# Fitting an antibody to the ribonuclease P protein

The starting design is an antibody Fv modelled against the protein component of ribonuclease P from Actinomycetota. Every structure and binding change described here is a computer prediction, not an experimental observation.

Target: MMPAKYRLRRRGDVAHVLSKGKKTPSGSVVLHWLPQTNSEVSQVAFTVSKKVGNSVQRHRVTRVLRHIMMTEITQLNNPKAIVVRALSNAASTPTENLKRDIQTGISKVNANV

Starting design: VH: QVQLQQSGPGLVKPSGTLSLTCAVSGASISSRGWYSWVRQSPGRGLEWIGGINSLGFASYSPSLKSRVTMSVDQPKNQFSLHLTSVTAADTAVYYCARRFQGIEYWGQGTLVTVSS VL: DIQLTQSPSSLSVSVGDRVTITCRASQAIDDFLAWYQQKPGKAPKLLLYAVRFLASGVPSRFSGSGSGTDFTLTISSLQPEDFATYYCQHDLPPKFFGGGTKVEIK

Backbone model:
């Protein structure tokens, strides 16, 4: 379970990051991000739309991405508000590859590439 | 505790290559982090040269991009700076740094003079 | 490229004074703005990041504010150890430093 302090929970904040944030695609996800203005730590939300799959597939993708981000959120070199948006191929992406996609995405975010 | 130890020659001939190394102790460089080089010349202040992570993703200053490379040597727990075709304008104190969240560690600085 | 213009270039002040330093960016940089302190012969020290958050171990007399292109570093009551040069930085690659503000004893 991800601690509440790392959760980007306000629907308005999630929508703001999706609409105004920088976009960093990485394999099966796109990372949307802005500087963090409300906390000394980074905060994350996940969007897994119906295009990703059925309810079981979407719950699996969300649970796996949340677990990965529990450790990876601390690897951002300064605090960010970040939304992990799953792409349609995420449902068929193995857990180790989802982890690699997140790790690579975080590296690109830190480098702004 | 994390410490950064710089090494490399302090004198480089014009048109040569400036090469510096930063050895990290107290943390593994294979762990995540952002590793940077910054320089400072009299009268010009601080200049960011570039940064790199342990996976090799790098970003460089636009003004230096054509002459600069950085690398990570995970077995030696080091990261390095190479700046080619140097001139007197590259004379500066060079610093390495590591950033993780709100914590940043710096090397002590190395004066590099470009002179014939 | 982003240019950061600091004002003033130097200050002559006394212990206990409130010090304000400004940093203006040539274009909007969101909240990717850091402040550094540097003493002669030493490496820079991260003071604030993301405009207003104190780096580890930095006293609460330091504060940051601003948005867009205009940013401010404030020292609420200057201490003897605060005489130094202060730099703002656009803290997102490619990174750029301001020209610095020297805070010296009156």
């Amino acid at each position: 379970m991800m601690p509440a302090k790392y959760r980007l929970r306000r629907r308005g904040d999630v929508a703001h990051v999706l609409s105004k944030g920088k976009k960093t695609p990485s394999g099966s996800v796109v990372l949307h991000w802005l500087p963090q203005t409300n906390s000394e730590v980074s905060q994350v939300a996940f969007t897994v739309s119906k295009k990703v799959g059925n309810s079981v597939q979407r719950h699996r993708v969300t649970r796996v991405l949340r677990h990965i981000m529990m450790t990876e959120i601390t690897q951002l070199n300064n605090p960010k508000a970040i939304v992990v948006r799953a792409l349609s191929n995420a449902a068929s992406t193995p857990t180790e590859n989802l982890k690699r996609d997140i790790q690579t995405g975080i590296s690109k975010v830190n480098a702004n590439v | 505790q994390v410490q950064l130890q710089q090494s490399g020659p302090g004198l480089v001939k014009p048109s040569g290559t400036l090469s510096l190394t930063c050895a990290v102790s107290g943390a593994s460089i294979s762990s995540r982090g952002w590793y940077s080089w910054v320089r400072q010349s009299p009268g010009r202040g601080l200049e960011w040269i570039g940064g790199i992570n342990s996976l090799g993703f790098a970003s460089y200053s636009p003004s230096l991009k054509s002459r600069v490379t950085m690398s990570v040597d995970q077995p030696k727990n080091q990261f390095s700076l190479h700046l080619t075709s140097v001139t007197a304008a590259d004379t500066a104190v060079y610093y390495c740094a590591r950033r993780f969240q709100g914590i940043e560690y710096w090397g002590q600085g190395t004066l590099v003079t470009v002179s014939s | 490229d982003i240019q950061l213009t600091q004002s003033p270039s130097s200050l002559s002040v006394s212990v206990g004074d409130r010090v304000t330093i400004t940093c203006r960016a040539s274009q909007a940089i969101d909240d990717f703005l850091a402040w550094y302190q540097q003493k002669p012969g030493k490496a820079p020290k991260l003071l604030l990041y993301a405009v207003r958050f104190l780096a580890s171990g930095v006293p609460s007399r330091f504060s940051g504010s601003g948005s867009g292109t205009d940013f401010t570093l404030t020292i609420s009551s200057l201490q003897p150890e605060d005489f130094a040069t202060y730099y703002c930085q656009h803290d997102l690659p490619p990174k750029f430093f301001g020209g610095g503000t020297k805070v010296e004893i009156k």

Binder residues are marked HC (heavy chain) or LC (light chain), and unmarked residues belong to the target. Numbering is sequential along each chain.

The first two HC loops lie mainly along the target's Q103 to A111 stretch, while the third reaches T74 and N77. The LC covers W33 to E40, the loop at N78 and P79, and the tail around N112. Each variant makes one swap in the incumbent, the best design so far.

## Around the target's loops and tail

LC F53 rests against S39 and E40. Does the LC F53->S variant retain, exceed, or fall short of the incumbent's binding?

Result: It is predicted to fall far short. The model cannot place the variant reliably, but serine is probably too small to cover the loop as the ring does.

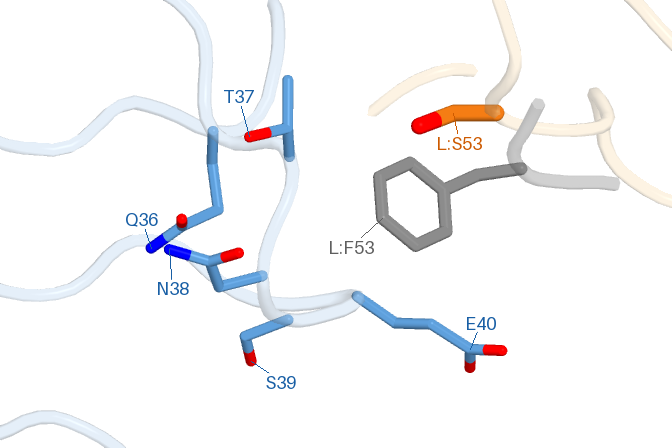
LC F53->S beside target T37, S39 and E40, with the old side chain gray, the new one orange and the target's residues blue. The close-ups each come from a single predicted structure, whose polar contacts are dashed; a bond that most other predictions lack is treated as absent in the text.

HC Q101 hydrogen-bonds to the backbone of T74. Does HC Q101->I improve binding, or is it a liability?

Result: It's a serious predicted liability, with no trustworthy docking. Isoleucine's side chain cannot hydrogen-bond, which may leave that backbone without a partner.

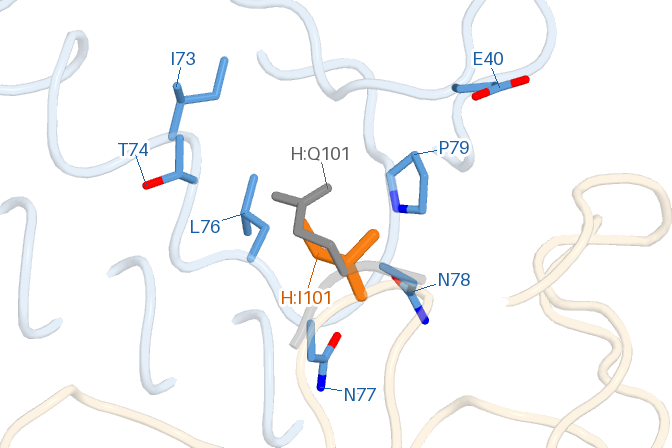
HC Q101->I near target T74, L76 and N77.

LC L92 lies against K22, W33 and N112. What's LC L92->G likely to do to binding?

Result: Likely diminish it sharply, and no clear complex is predicted. Glycine presumably leaves a gap beside W33 and makes the binder's loop floppier.

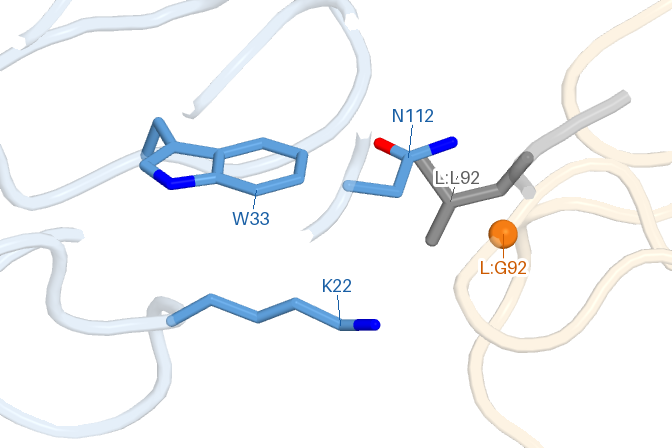
LC L92->G among target K22, W33 and N112.

LC P93 touches A111 and N112, and its backbone hydrogen-bonds to N112. Does LC P93->M retain, exceed, or fall short of the incumbent's binding?

Result: Computed binding falls far short, and the placement is uncertain. Proline's ring restricts the backbone, so it may hold the loop in a shape that methionine cannot maintain.

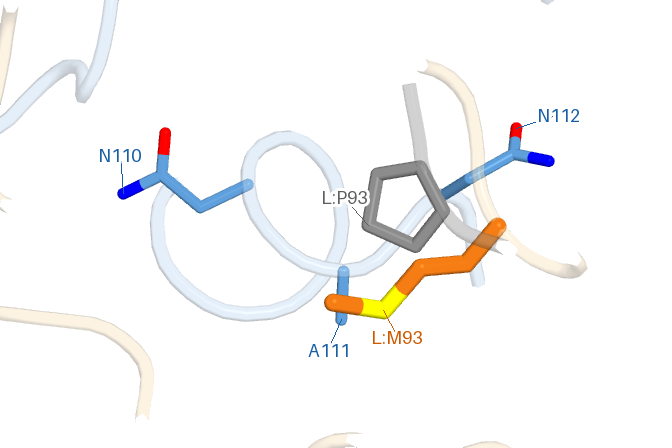
LC P93->M beside target N110, A111 and N112.

## Along the S107 helix and its end

HC L55 only grazes Q103 and S107. Does HC L55->S improve binding, or is it a liability?

Result: It's a major predicted liability, leaving no dependable pose. Leucine's faint contacts do not explain so large a loss.

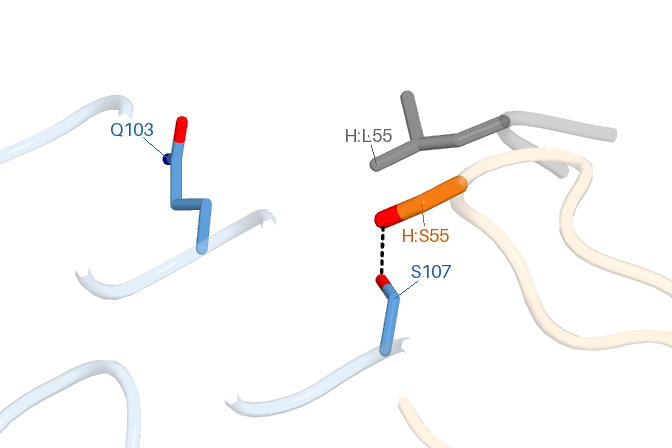
HC L55->S near target Q103 and S107.

HC S59 just brushes A111. What's HC S59->T likely to do to binding?

Result: Likely diminish it, though the predicted loss is smaller than the preceding ones. The docking is unresolved. Threonine's extra methyl might crowd its neighbours, but the contacts establish no cause.

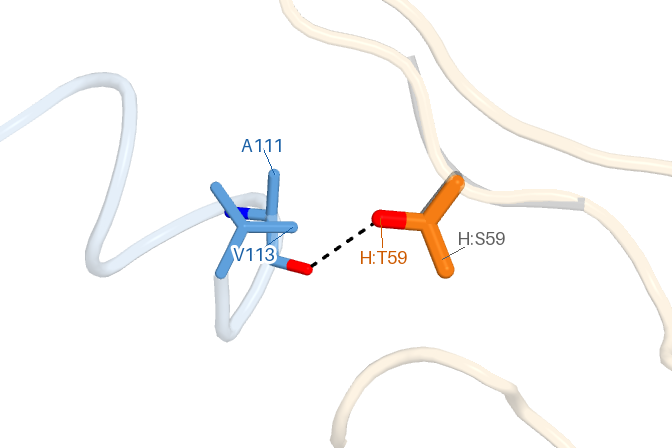
HC S59->T near target A111 and V113.

LC P93 still sits against A111 and N112. Does LC P93->Y retain, exceed, or fall short of the incumbent's binding?

Result: It falls far short in the model, which finds no convincing fit. An aromatic ring apparently cannot replace proline's backbone constraint either.

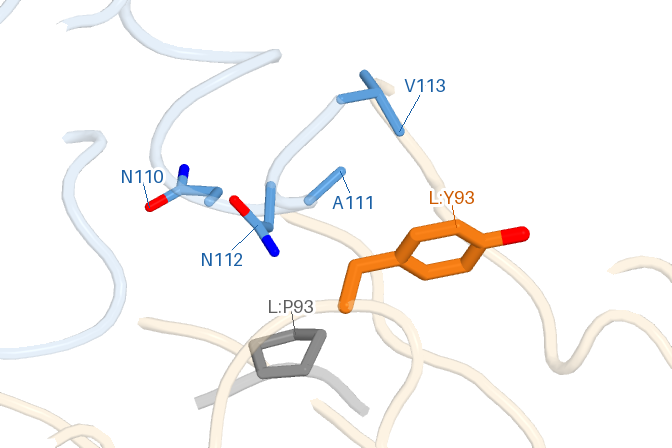
LC P93->Y beside target N110 through V113.

HC R32 forms a salt bridge with E72, leans on Q75 and Q103, and hydrogen-bonds to S107 and the Q103 backbone. Does HC R32->K improve binding, or is it a liability?

Result: It's a severe predicted liability, without a reliable structure. Lysine keeps the charge, so the difference may lie in arginine's reach and its broad, hydrogen-bonding tip.

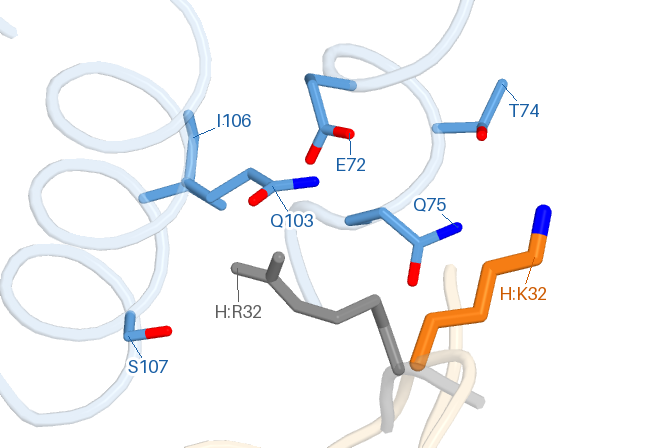
HC R32->K laid onto the incumbent's pose, near target E72, Q75, Q103 and S107.

## The light-chain face

The incumbent is still the starting design, where LC F32 presses against W33 and P35. What's LC F32->E likely to do to binding?

Result: Likely enhance it, according to the model, and this variant becomes the incumbent. Glutamate keeps the P35 contact, hydrogen-bonds to N78 and forms a salt bridge with K80. It gives up W33, while HC W34 loses N110, LC D31 loses P35 and LC L92 loses K22. Pairing with a nearby amide and a positive charge seems to outweigh that lost packing.

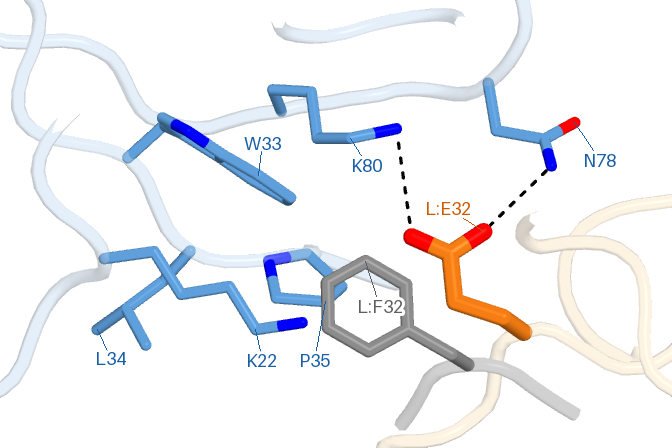
LC F32->E among target W33, P35, N78 and K80.

With LC E32 carried forward, LC P93 touches A111 and keeps its backbone bond to N112. Does LC P93->L retain, exceed, or fall short of the incumbent's binding?

Result: It is predicted to fall far short, with no settled arrangement. Three different replacements now suggest that proline's shape matters more than hydrophobic bulk.

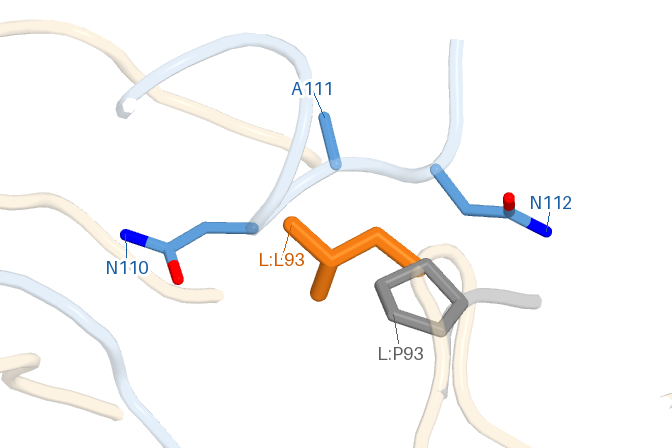
LC P93->L beside target N110, A111 and N112.

LC D91 hydrogen-bonds to N78 through both its backbone and its side chain. Does LC D91->V improve binding, or is it a liability?

Result: It's a large computed liability, and the complex is poorly defined. Valine has no side-chain oxygen, so it probably forfeits part of the hold on N78.

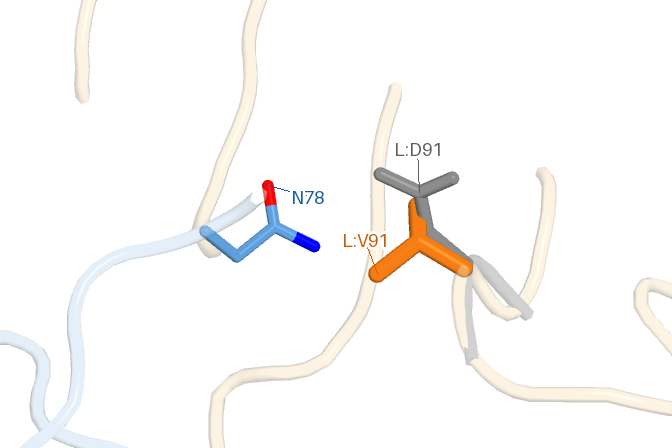
LC D91->V laid onto the incumbent's pose beside target N78.

Given those same bonds to N78, what's LC D91->Y likely to do to binding?

Result: Likely diminish it greatly, and again no firm pose is predicted. Tyrosine can hydrogen-bond, but its uncharged hydroxyl probably sits too far out to stand in for a short carboxylate.

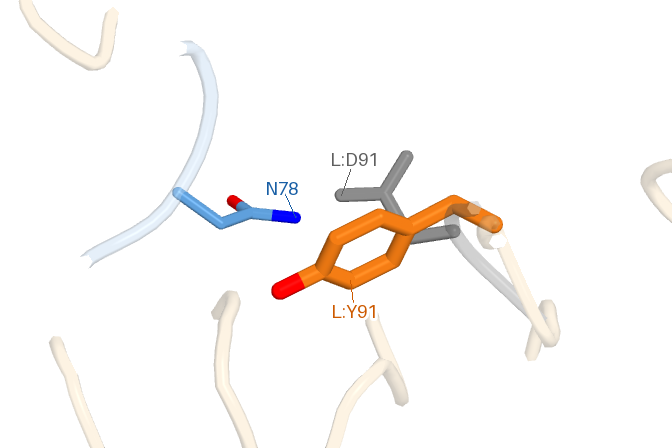
LC D91->Y laid onto the incumbent's pose beside target N78.

## The heavy-chain face

HC F57 lies across T104, S107 and K108. Does HC F57->E retain, exceed, or fall short of the incumbent's binding?

Result: Predicted binding falls far short, with no credible docking. Despite the nearby K108, this site seems to want nonpolar cover, and partly burying a charge would be costly.

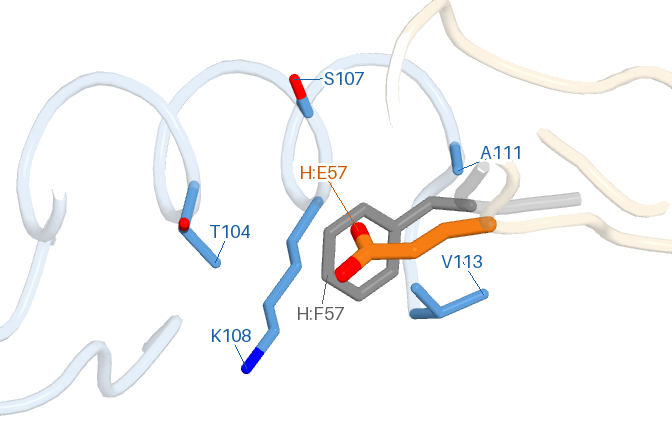
HC F57->E against target T104, S107 and K108.

In the incumbent, HC W34 rests on A111. Does HC W34->N improve binding, or is it a liability?

Result: Neither; it's about neutral in the model and is not kept. Asparagine hydrogen-bonds to N77, HC L55 settles against S107 and HC F57 reaches V113. HC Q101 loses packing and a hydrogen bond at T74, so the gains and losses plausibly cancel.

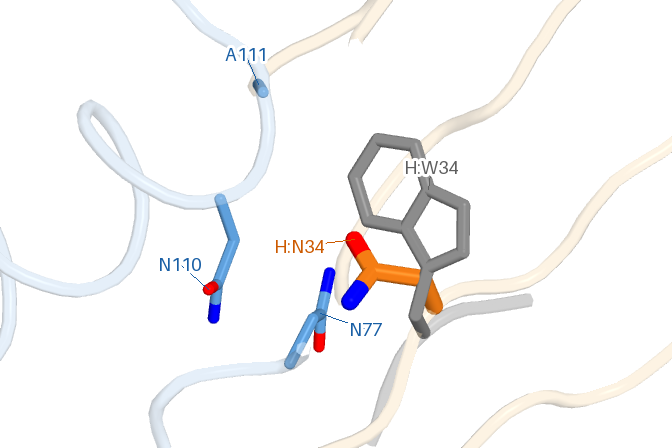
HC W34->N near target N77, N110 and A111.

HC F57 still covers T104, S107 and K108. What's HC F57->L likely to do to binding?

Result: Likely nothing much, by prediction, so the incumbent stays. Leucine touches S107, K108 and V113. HC Q101 loses packing and a hydrogen bond at T74, and LC F53 loses T37. A nonpolar side chain appears sufficient here, even without a ring.

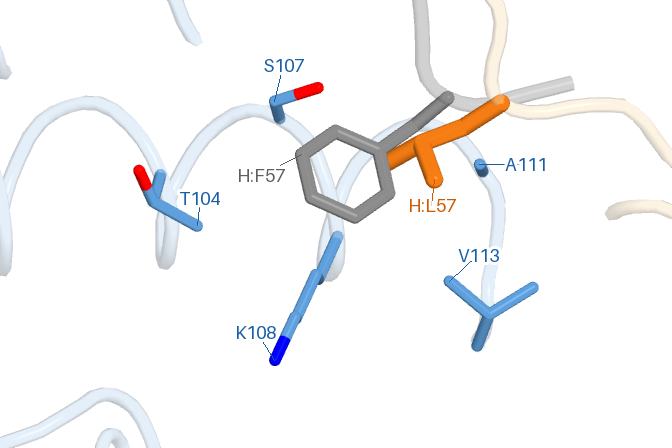
HC F57->L near target S107, K108 and V113.

At that same patch, does HC F57->V retain, exceed, or fall short of the incumbent's binding?

Result: It roughly retains the predicted binding and is not adopted. Valine only skims S107, A111 and V113, and HC Q101 has the same losses at T74. Nonpolar character may count for more than contact area at this position.

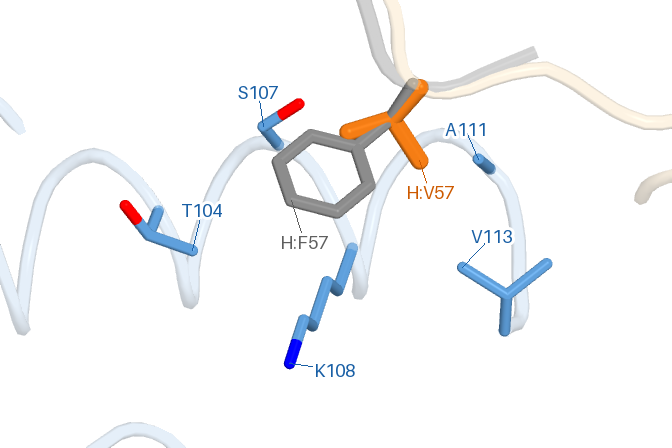
HC F57->V near target S107, A111 and V113.

HC L55 makes only glancing contact with Q103, T104 and S107. Does HC L55->H improve binding, or is it a liability?

Result: It improves predicted binding and becomes the incumbent. Histidine itself makes no steady target contact. Elsewhere, HC W34 regains N110, HC F100 meets T74 and LC D30 forms a salt bridge with K22. Meanwhile HC R32 loses its E72 salt bridge, HC F57 loses T104 and HC Q101 loses a hydrogen bond to T74. The benefit is probably indirect: this position may influence how the binder seats, which could also account for serine's poor showing.

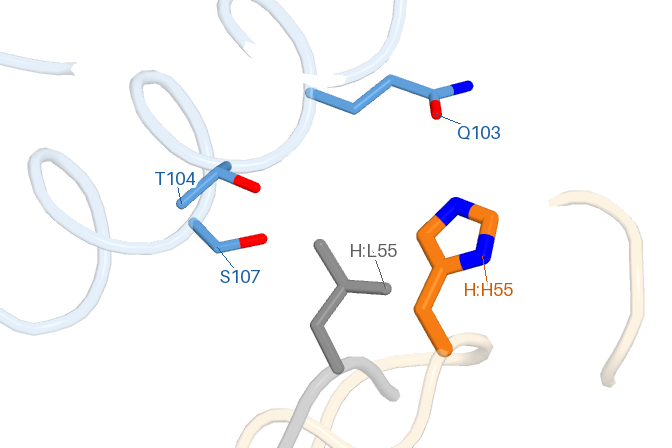
HC L55->H near target Q103, T104 and S107.

With HC H55 in place, HC F57 contacts S107, K108, A111 and V113. What's HC F57->T likely to do to binding?

Result: Likely diminish it steeply, with no secure placement predicted. Threonine is about valine's size, so its hydroxyl may be the trouble. The comparison is imperfect, because the valine variant lacks HC H55.

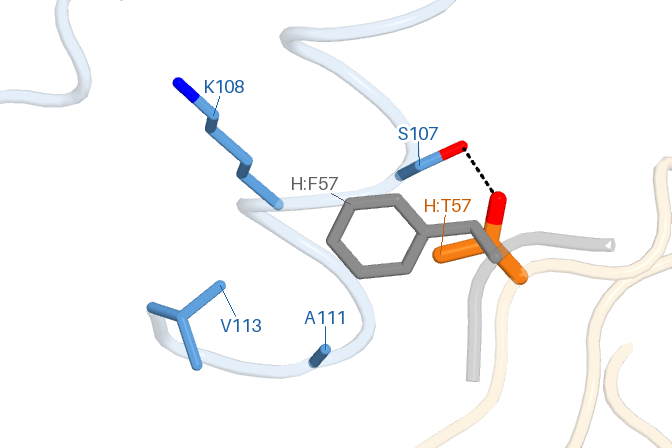
HC F57->T against target S107, K108, A111 and V113.

## The whole interface

The best design overall is LC F32->E / HC L55->H. It is predicted to bind far better than the start, and its interface is modelled with confidence.

Final design: VH: QVQLQQSGPGLVKPSGTLSLTCAVSGASISSRGWYSWVRQSPGRGLEWIGGINSHGFASYSPSLKSRVTMSVDQPKNQFSLHLTSVTAADTAVYYCARRFQGIEYWGQGTLVTVSS VL: DIQLTQSPSSLSVSVGDRVTITCRASQAIDDELAWYQQKPGKAPKLLLYAVRFLASGVPSRFSGSGSGTDFTLTISSLQPEDFATYYCQHDLPPKFFGGGTKVEIK

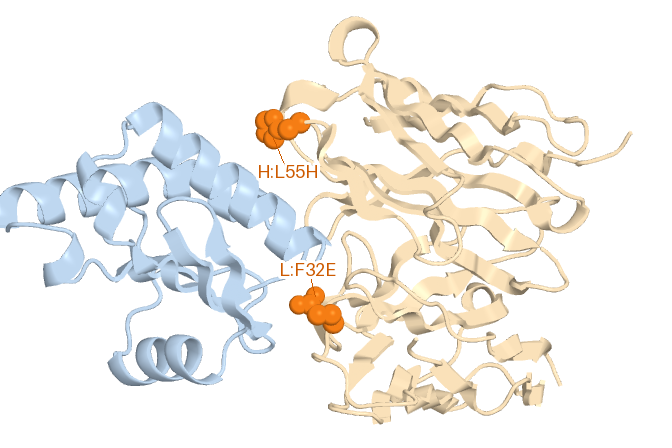
The whole final complex, target pale blue and binder pale orange, with the side chains of LC E32 and HC H55 as orange spheres.

The predictions favor a polar centre around the target's N78. LC E32, LC D91 and HC R99 all hydrogen-bond to it, while the acids LC E32 and LC D30 pair with K80 and K22. Nearby, HC Q101 still bonds to the T74 backbone. The more hydrophobic replacements tried at LC D91 and HC Q101 fare badly.

Around that centre, they favor packing and a firm loop shape: aromatic LC F53 over the T37 to E40 loop and P79, hydrophobic LC L92 against W33 and N112, and proline at LC P93. Along the helix, HC N53 bonds to S107, and the HC F57 position suits a nonpolar side chain. HC W34 tolerates asparagine, and HC H55 helps without a steady contact of its own.

They argue against shrinking LC F53 or LC L92, replacing LC P93, or putting an acid or a small polar residue in place of HC F57. Conservative swaps and marginal contacts also need care, since HC R32->K, HC S59->T and HC L55->S all weaken predicted binding in the starting design.